The target is the beta-barrel assembly machine subunit BamE from an unclassified Janthinobacterium, possibly a single domain of it.

Target sequence: MQIKLVPTLIIATLLAGCSGAPSESEVRDALSREMTLQTPSFLQVDIPGVVAKIKVLGCSKADTSGYLCDIQGVEGQVSGMRFIKTDKGWSVARK

Starting minibinder: DEFEAEVAKLKKKVEKLEKFLRKYGASFSKFAKKIKKLMKKVKKVKKEEGLEALTKELESIIKQLMIYILFYNNFINNNDDD

Predicted starting complex, target first:
């Protein structure tokens, strides 16, 4: 009897939309940190410039933790990436 | 001369990138092919053509590659239970 009223909670969740989610700027900062870890220094990549061309399409609360954001590359490809807030800021989740 | 020195620098960067791609194997064969084609262009470049077009082509390939690596690593991390 006690759990069949879940629809009311879903509506409230939708109304809480942007609270707690990372901003586009915070997503870009997390992507820049991740790309820095993955990029060899000899390439001398302008990582902020590369990340600036990536589109952040939207974020929603993840089932596990943090926020799942749709990230679109320069060729239109989209990947769902999860972001968690750490003591050093927002980061791409490893799991 | 200065042109030949700049060509040598470009060749070295392309060669290092080719070596970097080897550690990713077949998943990155598309980029390996692009880099091989670029190296052929660099080897044939003439002084009157300059290096601006080839440098821009390399930068474009690198930008595409960095995003691909980002998504590839994310995909690998998310598909561990299959």
């Amino acid at each position: 009897m006690q759990i069949k009223l879940v629809p009311t909670l879903i509506i409230a969740t939708l109304l809480a939309g942007c609270s707690g989610a990372p901003s586009e700027s915070e997503v870009r900062d997390a992507l820049s940190r991740e790309m820095t870890l993955q990029t060899p220094s000899f390439l001398q990549v302008d990582i902020p410039g590369v990340v600036a061309k990536i589109k952040v399409l939207g974020c929603s609360k993840a089932d596990t933790s943090g926020y799942l954001c749709d990230i679109q590359g320069v060729e239109g490809q989209v990947s769902g990436m999860r972001f968690i807030k750490t003591d050093k800021g927002w980061s791409v989740a490893r799991k | 001369d200065e042109f030949e020195a700049e060509v040598a620098k470009l060749k070295k960067k392309v060669e290092k990138l080719e070596k970097f791609l080897r550690k990713y194997g077949a998943s990155f064969s598309k980029f390996a092919k692009k880099i091989k084609k670029l190296m052929k262009k660099v080897k044939k470049v003439k002084k009157e053509e300059g290096l601006e077009a080839l440098t821009k082509e390399l930068e474009s390939i690198i930008k595409q590659l960095m995003i691909y690596i980002l998504f590839y690593n994310n995909f690998i991390n998310n598909n561990d239970d299959d």

All structures and effects described here come from computational prediction, and none has been confirmed by experiment.

The first design makes F71Y in the binder's third helix, where F71 lies against target strand residues I71, G73, Q77, S79 and M81. It is strongly disfavored by the calculation. Of these partners the tyrosine keeps only S79, and the binder shifts, losing contact with target V50 and V74. The site probably has no room for the added hydroxyl.

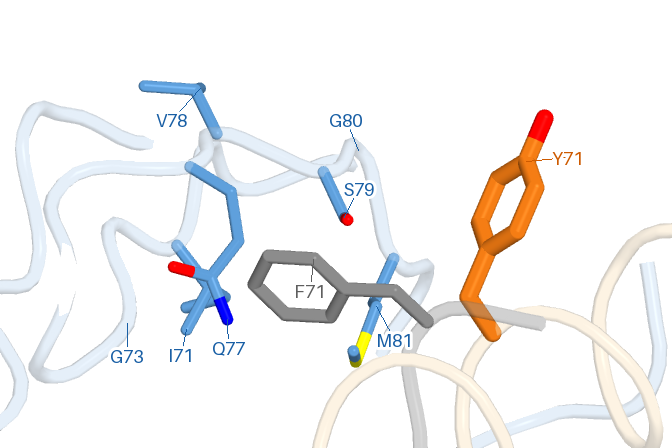
F71Y near target I71, G73, Q77, S79 and M81, with the old side chain gray, the new one orange and target residues blue. Dashes in these pictures mark polar contacts in a single prediction; the text goes by what most predictions agree on, which may be fewer bonds.

The starting binder remains the template for L17K, L70K and N78T. L17 touches target L43, L70 touches target E34 and M81, and N78 grazes target G80. The predicted loss is large, and the binder cannot be placed reliably. Putting charges at two largely nonpolar contacts is a plausible cause, though the mutations are not separated.

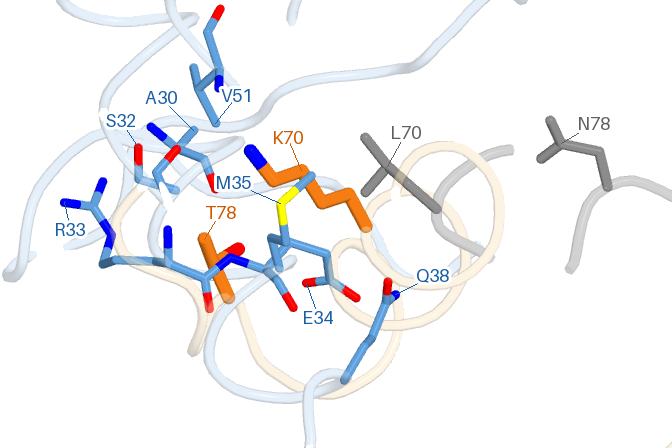
L70K and N78T, overlaid on the template's pose, near target E34, M35 and Q38.

K16I replaces a first-helix lysine that rests against target F42. Computed binding drops sharply. The isoleucine still meets F42, while binder I62 and M66 lose target L43 and M35, respectively. This exposed position may prefer a long, charged side chain, but the contacts do not explain so large an effect.

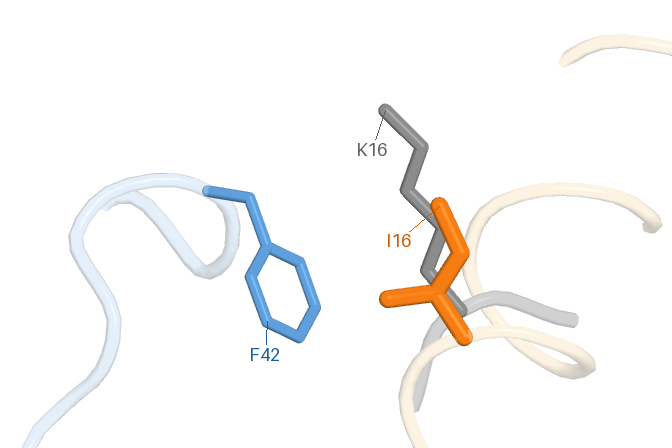
K16I beside target F42.

L70I exchanges the leucine next to target E34 and M81 for its isomer. This design is predicted to bind much worse. The isoleucine keeps both partners and adds target M35, but contacts from other binder residues to target L43, V74 and Q38 disappear, and binder K63 nears the like-charged target K53. Branching close to the backbone may alter how the helix sits.

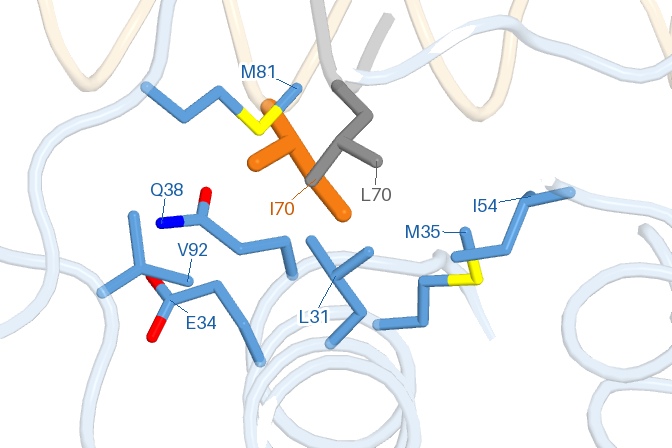
L70I among target E34, M35 and M81.

F20Y adds a hydroxyl to the ring that covers target P40 and F42. Computed binding is essentially unchanged, and the template stays. Both contacts persist, suggesting that the hydroxyl can be accommodated here, unlike at binder position 71.

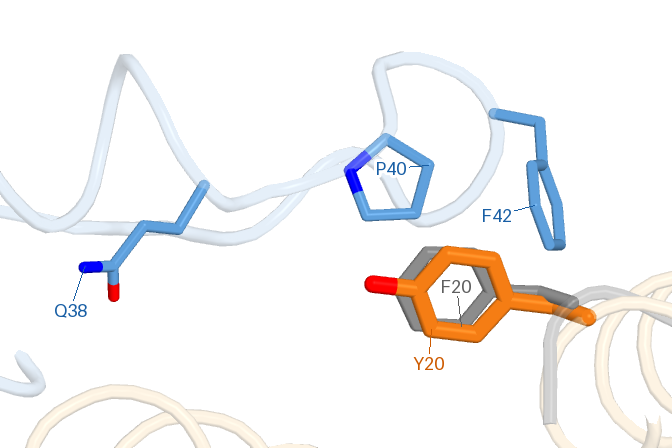
F20Y beside target P40 and F42.

Q64T shortens a third-helix side chain that touches target E75. The result is a predicted gain, and this design becomes the template. T64 still touches E75, while binder Y68 now hydrogen-bonds to E75 and leans on target Q77, and binder N73 hydrogen-bonds to target Q38. The smaller residue may leave space for Y68, one helical turn away, to reach the target.

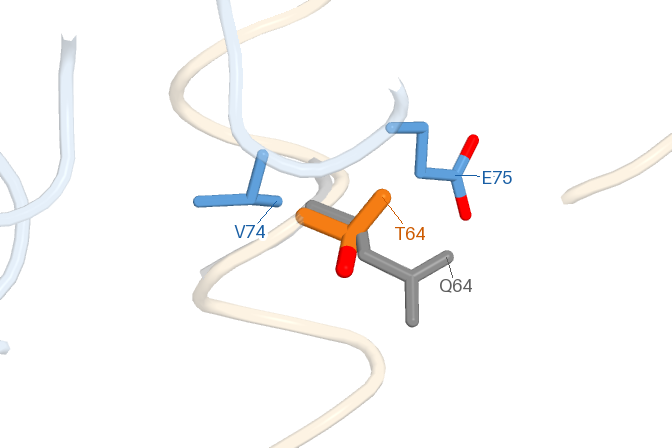
Q64T beside target V74 and E75.

K13I, K16R and L17A together alter the first helix. K13 touches target L43 and hydrogen-bonds to its backbone, K16 meets target F42, and L17 meets L43. The calculation shows no clear preference, so the template is kept. R16 retains F42, but I13 and A17 only brush the target, and binder M66 loses target L43 and V45. The contacts with L43 therefore seem partly dispensable.

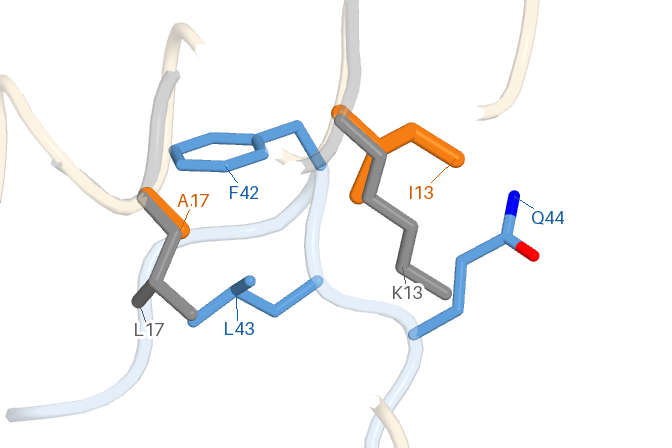
K13I and L17A near target F42 and L43.

S60E changes a third-helix residue with no stable target partner. Computed binding holds level, and the mutation is not adopted. The glutamate finds no partner either, which probably explains the lack of effect.

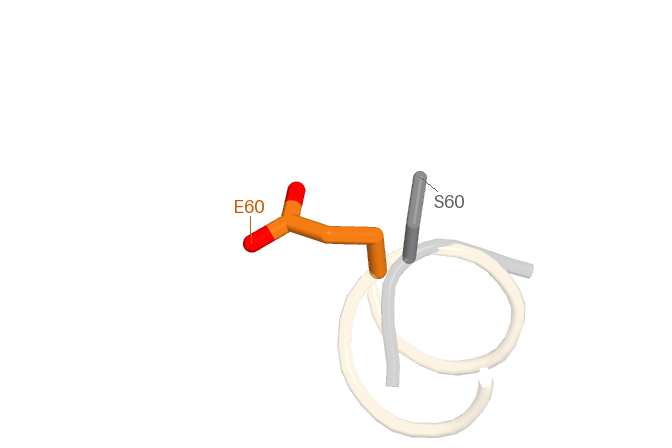
S60E, with no target residue close enough to show.

The next design combines I67S, L70W and N74L. I67 contacts target V50, I54 and V74, and L70 contacts target E34 and M81. N74 touches M81 and hydrogen-bonds to target S79 and the G80 backbone. A large predicted loss follows. The binder moves, S67 makes no lasting contact, W70 reaches target M35, T39, V45, I47 and V50, and L74 meets E34 and M81 without the hydrogen bonds. The tryptophan's new contacts apparently cannot make up for the lost hydrophobic and polar anchors.

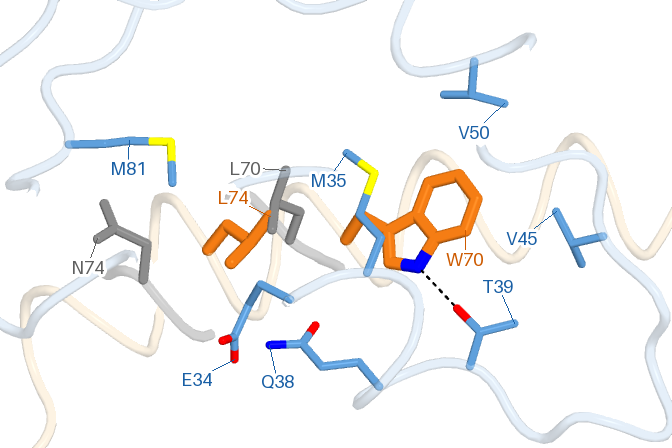
L70W and N74L among target E34, M35, T39, V45, V50 and M81.

L17T, M66L and I69Q replace residues that touch, respectively, target L43; target M35, T39, L43 and V45; and, faintly, target Q38. The design is predicted to bind about as well as the template, which stays. T17 keeps L43, L66 keeps M35 and T39, and Q69 hydrogen-bonds to T39 and the Q38 backbone. Binder K13 and T64 lose their contacts, so additions and losses may cancel.

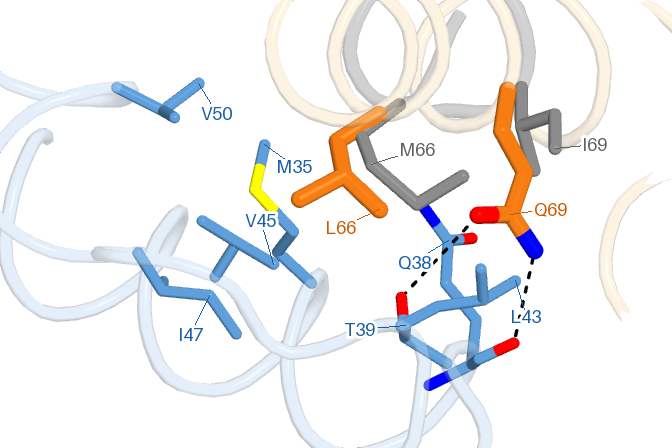
M66L and I69Q near target M35, Q38 and T39.

I69N, N74D and N78H are tested together. I69 and N78 only skim target Q38 and G80, whereas N74 hydrogen-bonds to target S79 and G80. Computed binding goes down steeply. N69 hydrogen-bonds to Q38 and H78 makes only glancing contacts, while D74 disengages and binder Y68 loses target E75 and Q77. N74D is a likely contributor, since aspartate lacks the amide's hydrogen-bond donor, but it is not tested alone.

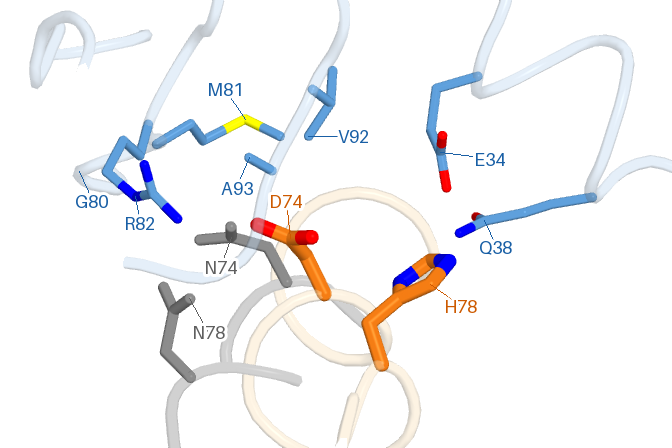
N74D and N78H near target E34, Q38, G80 and M81.

In the design carrying K16R, Y68L and N73G, the original residues touch target F42, target E75 and Q77, and target Q38, respectively. The calculation strongly disfavors the combination. R16 keeps F42 and L68 keeps Q77, but the hydrogen bonds from positions 68 and 73 vanish, as does the bond from binder N74 to target G80. Binder T64 gains one to E75. The net loss of polar contacts, and a glycine that may loosen the helix, could account for the result.

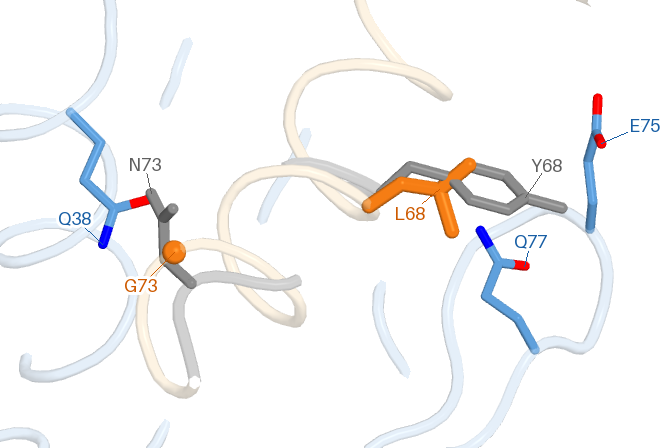
Y68L and N73G near target Q38, E75 and Q77.

Y68Q, L70T and N78Q replace the tyrosine at target E75 and Q77, the leucine at target E34 and M81, and the asparagine just reaching target G80. This design is predicted to bind worse. Q68 keeps only Q77, T70 trades M81 for target M35, and Q78 remains peripheral. The missing bond to E75 and thinner nonpolar packing may both matter.

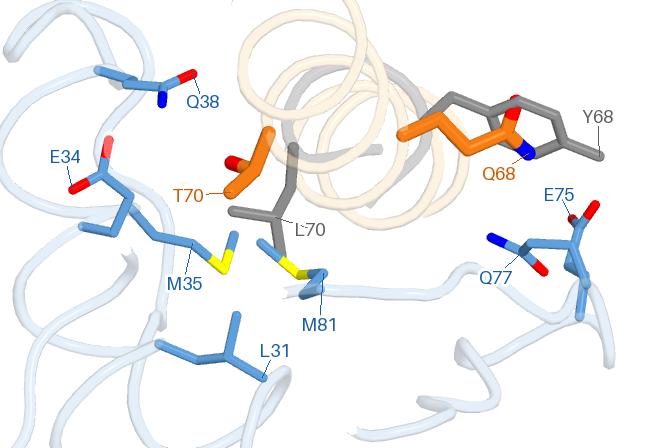
L70T and Y68Q near target E34, M35, E75, Q77 and M81.

F20W, R22Q and M66L come next. In the template, F20 touches target P40, R22 has no regular partner, and M66 contacts target M35, T39, L43 and V45. Computed binding goes up, and all three mutations enter the template. W20 spans P40 and target F42, Q22 stays clear of the target, and L66 keeps all its predecessor's partners but L43. Binder N73 loses its hydrogen bond to target Q38. The broader ring and helix-friendly leucine may help, but neither is tested alone, and M66L also appeared in a neutral design.

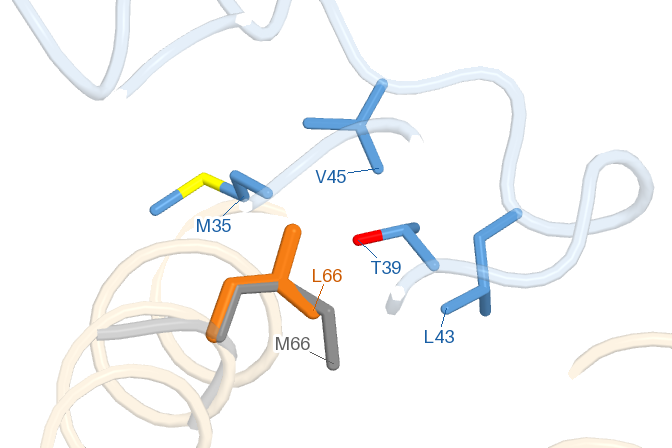
M66L among target M35, T39, L43 and V45.

L17G, Y68N and F71L shrink three side chains: L17 at target L43, Y68 at target E75 and Q77, and F71 across target I71, G73, Q77, V78, S79 and M81. The predicted loss is severe, with no dependable binding arrangement. Removing both aromatic rings from the target's strands is a likely cause, although the glycine could also weaken the first helix.

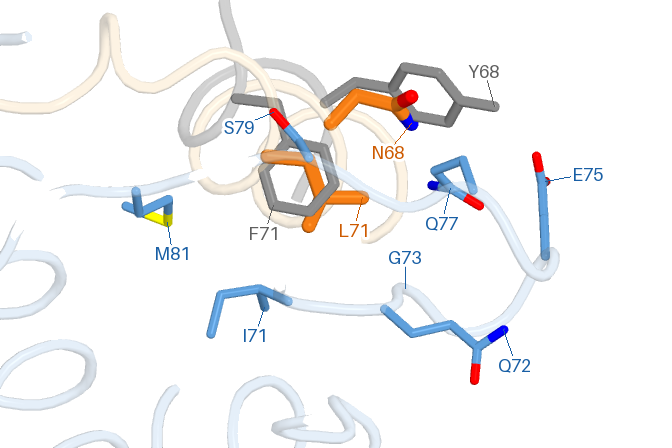
F71L and Y68N near target I71, G73, E75, Q77, S79 and M81.

G50E alters a binder loop residue that makes no consistent contact. The calculation is indifferent, and the template stands. The glutamate is likewise too distant to engage the target.

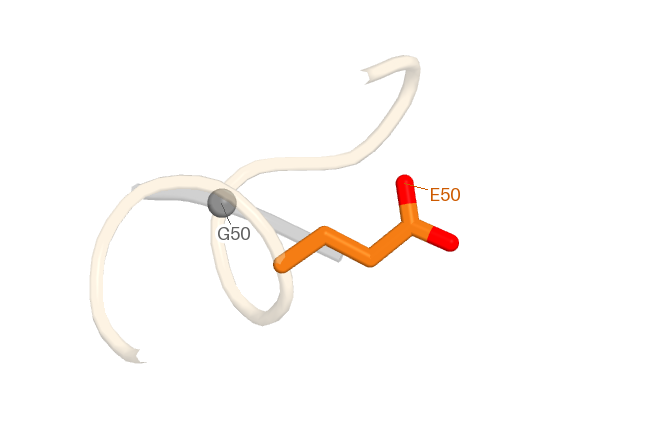
G50E, with the old binder overlaid on the new pose and no target residue near enough to draw.

K16R is now made alone, at the lysine touching target F42. There is no appreciable predicted gain or loss, and the lysine is retained. Arginine keeps the contact, and binder Y68 lies closer against target E75. Together with K16I, this suggests that either long, basic side chain suits the position.

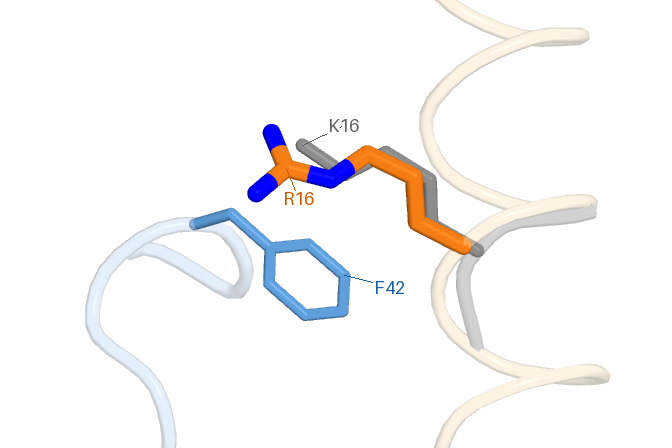
K16R beside target F42.

K30R changes a second-helix lysine with no persistent target contact. Computed binding stays about the same, leaving the template in place. R30 forms a salt bridge with target E75, but such a pair at the interface edge may add little once the cost of displacing water is paid.

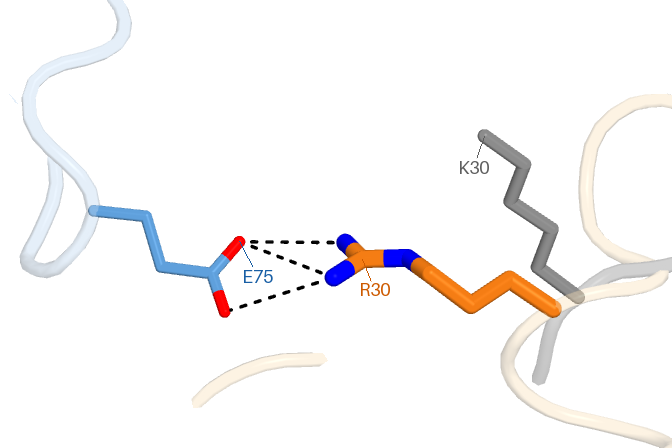
K30R beside target E75.

The best design overall carries F20W, R22Q, Q64T and M66L. It is predicted to bind much better than the starting binder, with a confidently modelled interface.

Final sequence: DEFEAEVAKLKKKVEKLEKWLQKYGASFSKFAKKIKKLMKKVKKVKKEEGLEALTKELESIIKTLLIYILFYNNFINNNDDD

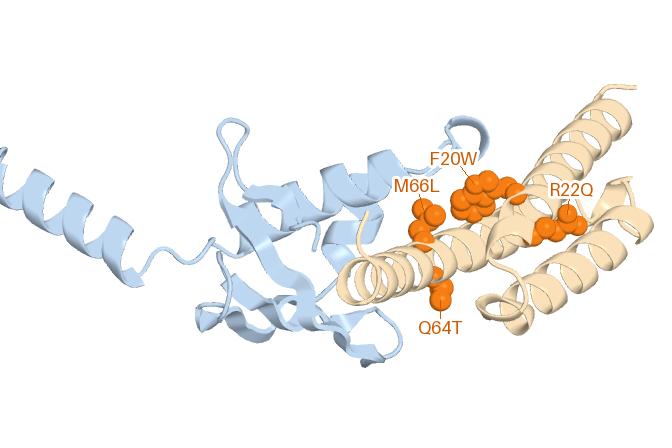
The final complex, with the target pale blue, the binder pale orange and side chains that differ from the start as orange spheres.

Against this target, the predictions favor an interface centered on the binder's third helix. They favor phenylalanine at 71 on the strands around target I71 and M81, leucine at 70, and hydrophobic residues at 66 and 67 facing target M35, V45, V50, I54 and V74. Around this core they favor asparagine at 74 for hydrogen bonds to target S79 and G80, and threonine at 64 with tyrosine at 68 beside target E75. The evidence for positions 66, 67, 68 and 74 comes from combined mutations and is less certain.

On the first helix, the predictions favor an aromatic residue at 20 over target P40 and F42, with tryptophan in the best design, and lysine or arginine at 16. Positions 13 and 17 tolerate some change, and the mutations tried at 30, 50 and 60 make little difference. The clearest things to avoid are tyrosine at 71 and isoleucine at 70 or 16, each of which alone brings a large predicted loss. Every design that replaces L70, Y68 or N74 is also disfavored by the calculation.